# Nanobody design against a Paenibacillaceae kinase

The starting design was a 123-residue nanobody (VHH) set against a kinase from Paenibacillaceae, whose sequence here may cover just one domain. All structures and effects on binding below were computed, not measured.

Target: MTWNPGDIVRVSHKTGEYLTEVLENHGEKLLVKVMAVTKYPTQGDLHNPLEVDVPLFHQRPALSYMEKIMVPAQSVIRYNGALPDYKESAKAALEREMEKLRKTVRWAERCLVELEQMYKETFTNGQ

Starting design: QVQLVESGGGLAKPGGSLRLSCVATGTIDGVYDMGWYRQAPGKDRELVAEIINGTEILYADSVKGRFTISRDDAKNAVYLQMSDLKSEDTAVYYCNIDISYNDLVYDNDPRYWGQGTRVTVSS

Predicted complex (target, then binder):
């Protein structure tokens, strides 16, 4: 596989996903620059997933427009099409991530209501 | 765990049509982004079409105007309608779905690749 400057590749980076332009081929790694956001990064401590009580709960922004990163060459997927606008794609990705999280929160709250009622009826009601 | 079942591949003549289907089965909460990729022998895997961020659609230039991606959320399915097929469309086509179980579950490897469905376009 030969990757050339100007090629567009889909990459994953620290839970975010991006469309990027290849700048340099270093063999096993590629230097790329960010052109669009296709998935917003996961928030928090990536080494302690689902943990709220961690020493530092990281705010994790998407990579910036034209930000350069090194990625493994074998991890990229060719994309030969139109690039979305960076700002619009980043906004949409962030909004989508918030929507997913709000939905999960509502679901979890609903589950707790049912479990608390079940617990009350089973173990404490009439106790 | 999610399983992806691709179907609809086969042999077509140039100018012909095929419709690829991908159905996600199993536990599928939180599945939002869906797409089609392809790999021809000796070539890189490439993104063909993908619905991203819920609404935006990416198409490779080589398929724009000829292929249409769509989704059926009730069936957890994504489709690729392929028209005006060309010999260069010959490849194994893979469905890929962002399988983040839900927004609270961290997953550094969010995409799975199935066995694919072969499309052969020859005269």
């Amino acid at each position: 596989m030969t990757w050339n400057p100007g090629d567009i590749v889909r990459v994953s980076h620290k839970t975010g996903e991006y469309l990027t332009e290849v700048l340099e081929n270093h063999g096993e790694k590629l230097l790329v620059k960010v052109m669009a956001v296709t998935k917003y990064p996961t928030q928090g401590d990536l080494h302690n997933p689902l943990e709220v009580d961690v020493p530092l709960f990281h705010q994790r922004p998407a990579l910036s427009y034209m930000e350069k990163i090194m990625v493994p060459a074998q991890s990229v997927i060719r994309y030969n099409g139109a690039l979305p606008d960076y700002k619009e794609s980043a906004k949409a990705a962030l909004e989508r991530e918030m929507e997913k999280l709000r939905k999960t929160v509502r679901w979890a709250e609903r589950c707790l209501v049912e479990l608390e009622q079940m617990y009350k009826e089973t173990f404490t009601n009439g106790q | 765990q999610v399983q992806l079942v691709e179907s609809g591949g086969g042999l077509a003549k140039p100018g012909g049509s095929l419709r690829l289907s991908c159905v996600a089965t199993g536990t599928i909460d939180g599945v939002y982004d869906m797409g089609w990729y392809r790999q021809a022998p000796g070539k890189d895997r490439e993104l063909v079409a993908e619905i991203i961020n819920g609404t935006e659609i990416l198409y490779a230039d080589s398929v724009k105007g000829r292929f249409t991606i769509s989704r059926d959320d009730a069936k957890n399915a994504v489709y690729l309608q392929m028209s005006d097929l060309k010999s260069e469309d010959t490849a194994v086509y893979y469905c890929n779905i962002d399988i983040s179980y839900n927004d609270l579950v961290y997953d550094n490897d969010p995409r799975y690749w199935g066995q694919g469905t072969r499309v052969t376009v020859s005269s």

Numbering runs sequentially along each chain, not by an antibody scheme.

The binder's framework and CDR2 lay along a target loop, with Leu47, Tyr59 and Asp61 hydrogen-bonding to target Arg78, Tyr79 and Asn80. Binder Leu58 rested against target Leu19, Tyr79 and Pro84. On the target's strands, Arg10, Glu17 and Lys39 formed salt bridges with binder Glu50, Arg111 and Asp98, respectively. Binder Tyr32 and Asn53 reached a helical stretch of the target, from Ala92 to Lys100.

## 1. Gly30 to Phe

Within the binder, swapping Gly30 to Phe increased predicted affinity for the target. This CDR1 glycine had made no lasting contact, whereas the ring lay against Arg96, Glu99 and Lys100 on the target helix. These charged side chains have long hydrocarbon stems, which probably gave the ring a surface to cover.

Nearby, binder Tyr32 gained contact with target Lys39 and a hydrogen bond to Glu97, and the binder's Val31 backbone bonded to target Arg96. A backbone bond between binder Arg45 and target Arg78 was lost. This variant became the running best.

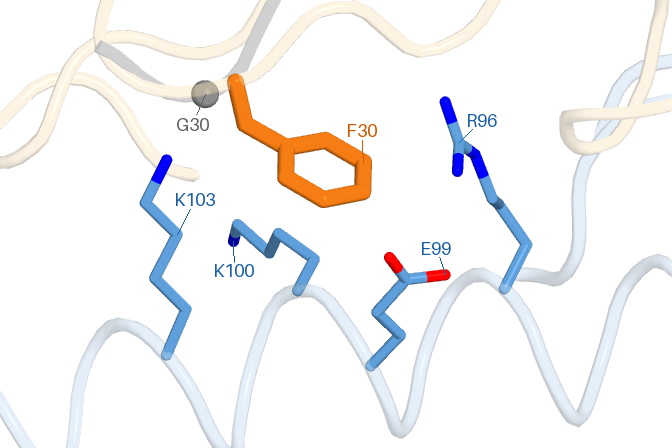
Gly30 to Phe near Arg96, Glu99, Lys100 and Lys103, with the old residue in gray, the new side chain in orange and target residues in blue. Throughout, dashed lines are the polar contacts of just the one model drawn; the text counts only contacts that most of the models share.

## 2. Tyr32 to Ala

Against the target, the Tyr32 to Ala variant was predicted to perform worse than the running best. The CDR1 tyrosine had touched target Lys39 and Lys100 while hydrogen-bonding to Glu97. Alanine offered only a backbone bond to target Arg96, and binder Phe30 lost touch with target Glu99. A methyl group evidently could not replace a ring that linked strand and helix. Tyr32 was kept.

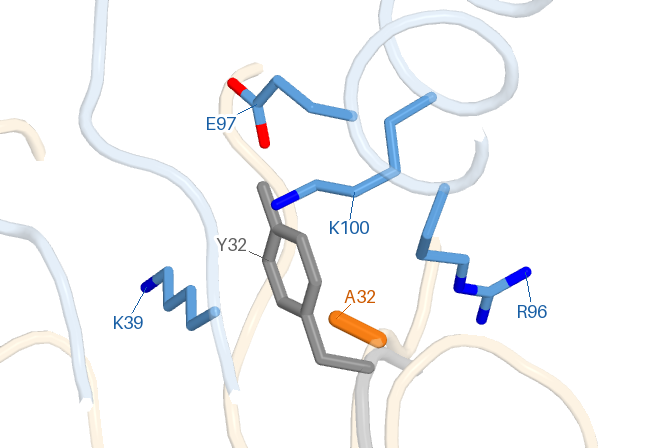
Tyr32 to Ala, with target Lys39, Arg96, Glu97 and Lys100.

## 3. Glu50 to Asp and Leu58 to Ile

Swapping Glu50 to Asp and Leu58 to Ile, both in CDR2, was strongly unfavorable for predicted binding. The binder could not be placed reliably, leaving no new contacts to examine. Aspartate's shorter reach may have broken the salt bridge to target Arg10, or isoleucine's earlier branch may have fitted poorly against target Leu19, Tyr79 and Pro84. Either or both could be responsible, and neither was kept.

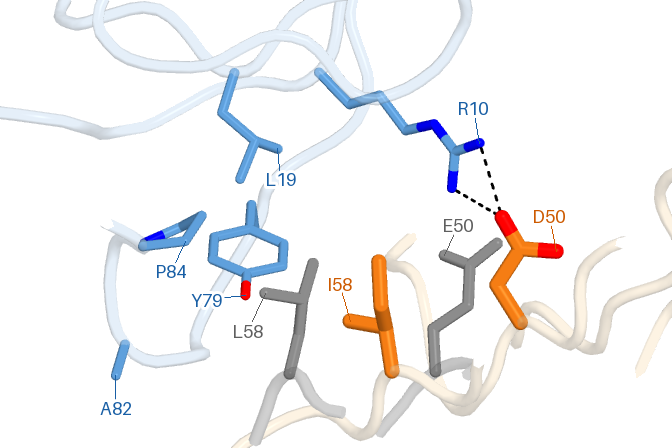
Glu50 to Asp and Leu58 to Ile, with target Arg10, Leu19, Tyr79 and Pro84.

## 4. Asn53 to Ser and Tyr106 to Thr

The variant with Asn53 to Ser and Tyr106 to Thr showed improved binding in the prediction. In CDR2, asparagine had touched target Ala92 and Ala93, while serine touched only Ala92. In CDR3, the tyrosine had by now only grazed target Leu50, and threonine had no persistent partner. The contacts did not explain the gain. Both swaps entered the running best.

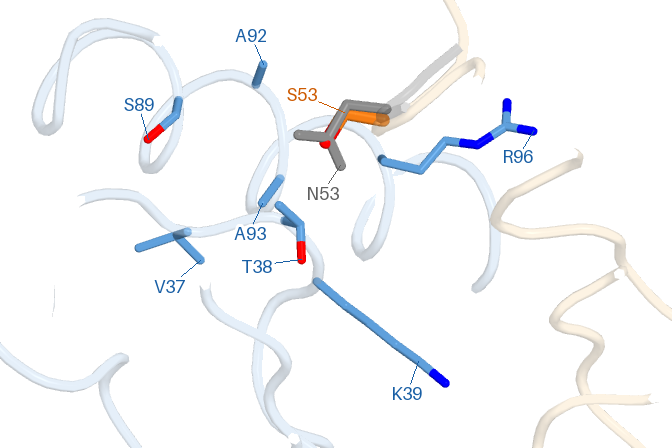
Asn53 to Ser, with target Thr38, Ser89, Ala92, Ala93 and Arg96.

## 5. Val31 to Ile and Asp33 to Asn

With Val31 swapped to Ile and Asp33 to Asn, both in CDR1, the binder was expected to bind better. Ile31 preserved the backbone bond to target Arg96. Asp33 had sat near the similarly negative target Glu17, whereas neutral asparagine hydrogen-bonded to the backbone of target Thr38. Trading repulsion for a bond is a plausible explanation, though the swaps were not tested separately.

Binder Tyr37 also gained contact with target Arg10, and binder Ser100 bonded to target Lys100. Both swaps were carried forward.

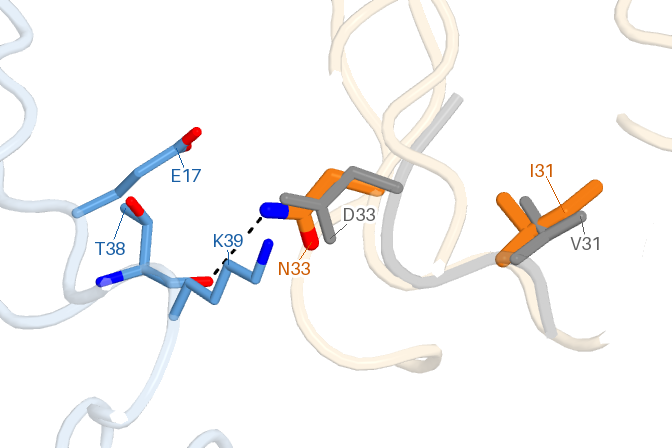
Val31 to Ile and Asp33 to Asn, with target Glu17, Thr38 and Lys39.

## 6. Ser53 to Leu and Thr106 to Val

Under the swaps Ser53 to Leu and Thr106 to Val, modelled affinity hardly moved. Leucine extended beyond target Ala92 to Thr38, Ser89 and Ala93, and valine brushed target Leu46. However, the hydrogen bonds from binder Tyr59 to target Tyr79 and from binder Ser100 to target Lys100 disappeared, perhaps offsetting the wider coverage. The running best stood.

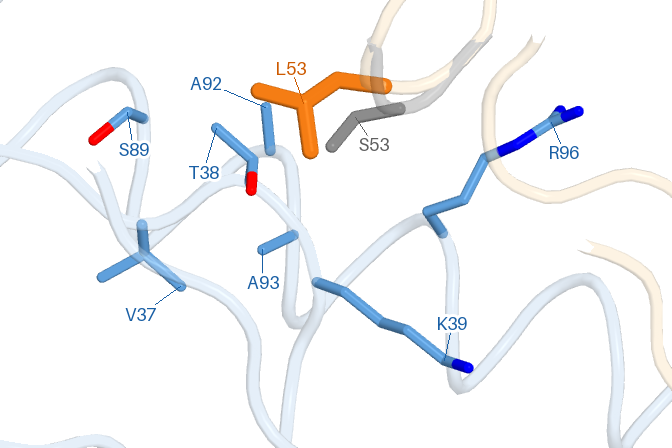
Ser53 to Leu, with target Thr38, Ser89, Ala92 and Ala93.

## 7. Asp29 to Asn

Swapping Asp29 to Asn in CDR1 left predicted affinity essentially unaltered. Both residues bonded to target Lys103 through their backbone, which may be why the charge mattered little. Binder Ser100 lost its bond to target Lys100 at no evident cost. Asp29 stayed.

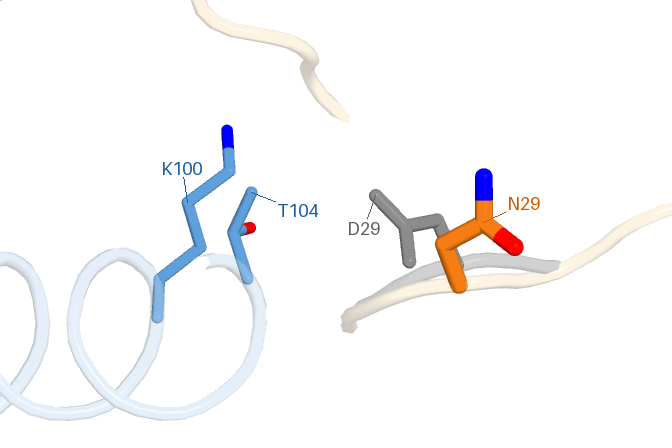
Asp29 to Asn, with target Lys100 and Thr104.

## 8. Asp98 to Leu and Arg111 to Lys

The variant with Asp98 to Leu and Arg111 to Lys, both in CDR3, was predicted to perform on par with the running best. Leucine still touched target Lys39, giving up the salt bridge but also the repulsion from target Glu17. Lysine kept the bridge to Glu17, bonded to target Ser12 and no longer sat against the positive target Arg10.

In the framework, Asp44 gained contact with target Arg78, while Tyr37 lay less closely against target Arg10. Gains and losses may have cancelled, and neither swap was adopted.

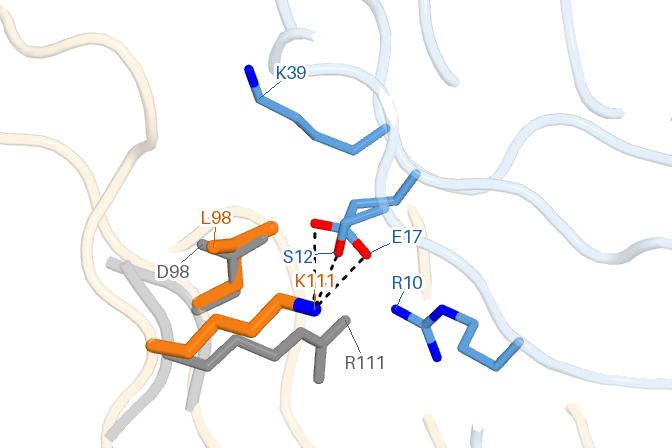
Asp98 to Leu and Arg111 to Lys, with target Arg10, Ser12, Glu17 and Lys39.

## 9. Tyr59 to Leu and Asp98 to Arg

Swapping Tyr59 to Leu and Asp98 to Arg was roughly neutral for computed binding. In CDR2, Leu59 retained the backbone bond to target Tyr79. Arg98 still touched target Lys39 but formed its salt bridge with Glu17 instead. Binder Asp109 took over the bridge to Lys39, and binder Leu104 reached target Leu50. With opposite charges side by side, this patch seemed able to accommodate either sign. The running best was unchanged.

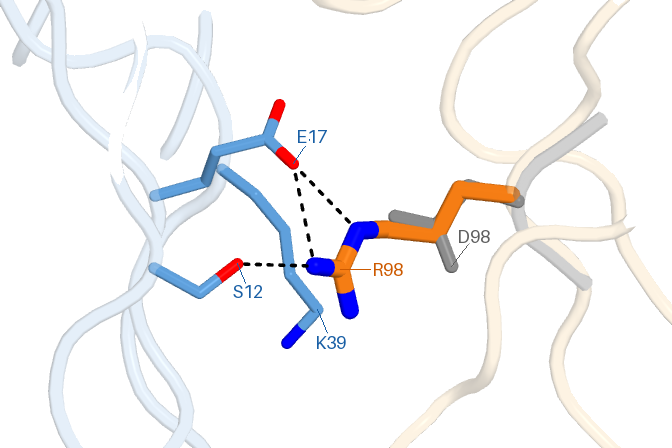
Asp98 to Arg, with target Ser12, Glu17 and Lys39.

## 10. Ile31 to Met and Asp98 to Thr

The variant with Ile31 to Met and Asp98 to Thr showed sharply reduced binding in the prediction. Met31 lost the backbone bond to target Arg96, Thr98 only skimmed target Glu17 and Lys39, and binder Tyr37 loosened against target Arg10.

Losing the aspartate's salt bridge seemed insufficient as a cause, since the leucine variant had tolerated that. A disturbed CDR1, weaker contact with Lys39, or both may have been responsible. Neither swap was kept.

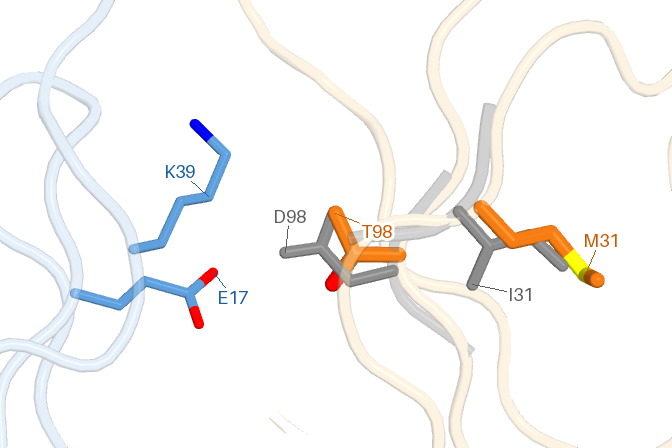
Ile31 to Met and Asp98 to Thr, with target Glu17 and Lys39.

## 11. Glu56 to Ile

With Glu56 swapped to Ile, the binder was expected to bind better. This CDR2 glutamate had made only glancing contact with target Pro84 and Ser89. Isoleucine settled against Ser89 and Ala92 on the target helix, small residues that probably suit a nonpolar neighbor better than a charge. Binder Asn102 also reached target Trp107, while the bond from binder Ser100 to target Lys100 was lost. This variant became the running best.

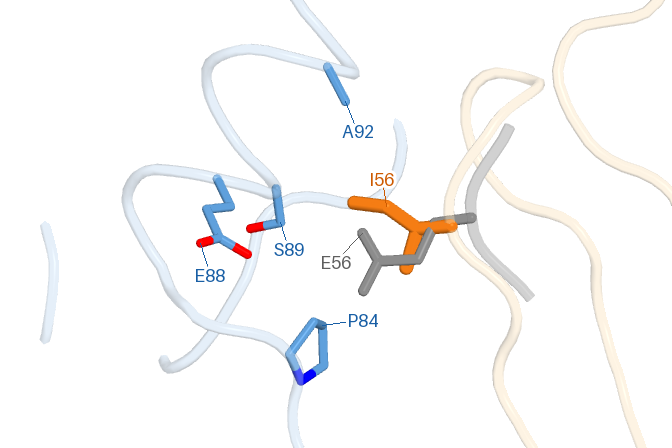
Glu56 to Ile, with target Pro84, Glu88, Ser89 and Ala92.

## 12. Leu58 to Pro and Asn102 to Arg

Under the swaps Leu58 to Pro and Asn102 to Arg, modelled affinity fell steeply, and no trustworthy arrangement of the complex emerged. Leucine had covered target Leu19, Tyr79 and Pro84, and the CDR3 asparagine had touched target Trp107. Proline is shorter and constrains the backbone, so it may have disrupted that hydrophobic fit, although the bulkier, charged arginine could also have interfered. Both swaps were dropped.

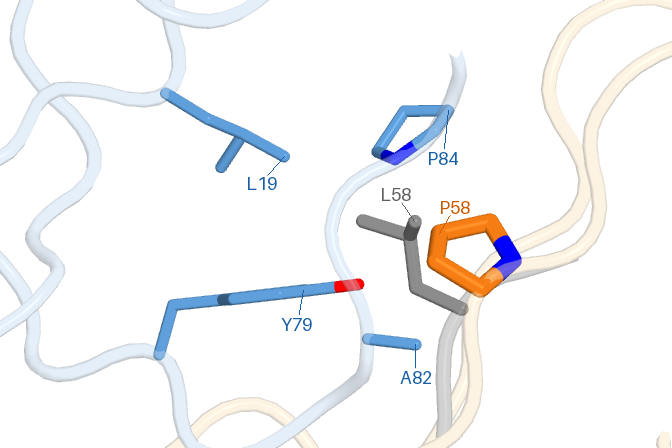
Leu58 to Pro, with target Leu19, Tyr79, Ala82 and Pro84.

## 13. Tyr101 to Phe

Swapping Tyr101 to Phe in CDR3 did not appreciably alter predicted affinity. Tyrosine had bonded to target Lys100 through its backbone, while phenylalanine only brushed that residue. Binder Val105 left target Leu50, and binder Asp109 approached the like-charged target Glu17. None of this carried a clear cost, suggesting that the hydroxyl contributed little. Tyr101 stayed.

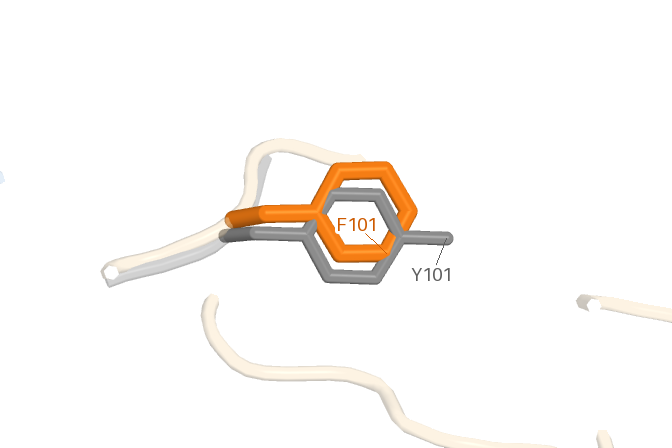
Tyr101 to Phe, with no target residue near enough to be drawn.

## 14. Leu104 to Gln

The Leu104 to Gln variant was predicted to perform about as well as the running best. The CDR3 leucine had lightly touched target Lys100, and glutamine bonded to it through the backbone. Neither side chain appeared to be much engaged, and the swap was not adopted.

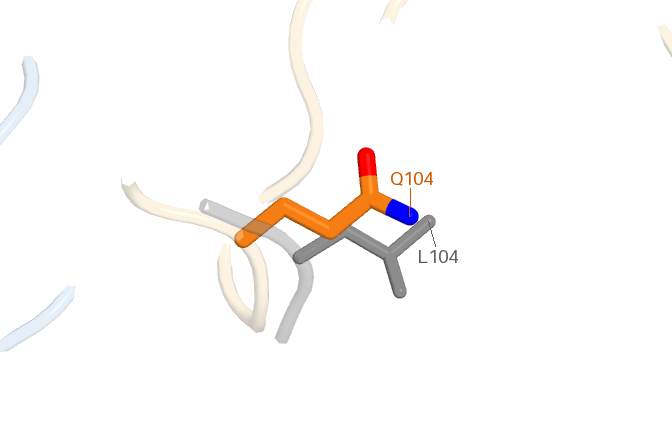
Leu104 to Gln, with no target residue within drawing range.

## 15. Asp29 to Phe and Val105 to Asp

Swapping Asp29 to Phe and Val105 to Asp was about neutral for computed binding. Phe29 kept the backbone bond to target Lys103 and added contact with Lys103 and Thr104. In CDR3, Asp105 gave up valine's contact with target Leu50. Binder Leu104 also met target Thr104, and binder Arg111 rested against target Arg10. The swaps may have offset each other, or both may have mattered little. Neither was kept.

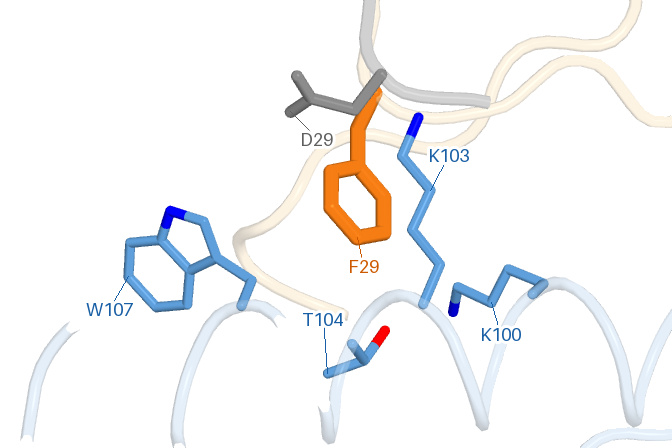
Asp29 to Phe, with target Lys100, Lys103, Thr104 and Trp107.

## The final design

The best design overall was variant 11, carrying Gly30 to Phe, Val31 to Ile, Asp33 to Asn, Asn53 to Ser, Glu56 to Ile and Tyr106 to Thr. It was predicted to bind far better than the start, with a confidently modelled interface.

Final design: QVQLVESGGGLAKPGGSLRLSCVATGTIDFIYNMGWYRQAPGKDRELVAEIISGTIILYADSVKGRFTISRDDAKNAVYLQMSDLKSEDTAVYYCNIDISYNDLVTDNDPRYWGQGTRVTVSS

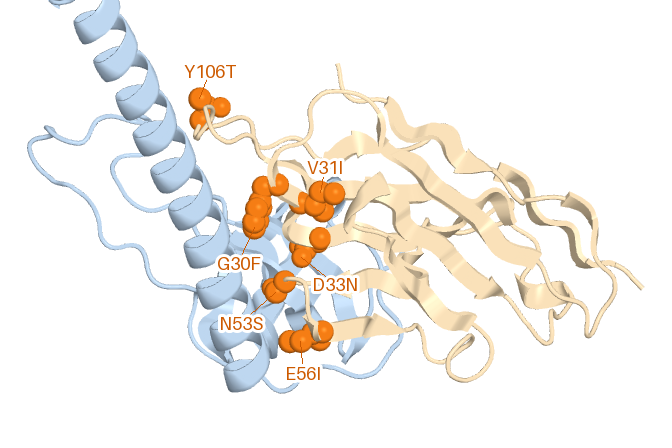
The whole final complex, with the target in pale blue, the binder in pale orange and side chains that differ from the start as orange spheres.

## What this target wants from a binder

The predictions favored covering the target helix with the binder's Phe30 over Arg96, Glu99 and Lys100, its Tyr32 reaching Glu97, and its nonpolar Ile56 against Ser89 and Ala92. Each was supported by a single swap. Support for binder Ile31 with a neutral Asn33 near target Glu17, and for the small Ser53 with Thr106, came only from pairs.

The predictions also favored preserving binder Leu58 on the hydrophobic patch of target Leu19, Tyr79 and Pro84, and binder Glu50 opposite target Arg10. Both variants that replaced Leu58 fared far worse, though each carried another swap. The backbone bonds from binder Leu47 and Asp61 to the target loop persisted into the final design but were never tested directly.

Binder positions 29, 59, 101, 104, 105 and 111 tolerated the swaps tried, and position 98 accepted aspartate, leucine or arginine in the combinations tested. The predictions argued against cutting Tyr32 down to alanine, disturbing Glu50 and Leu58, or combining Met31 with Thr98.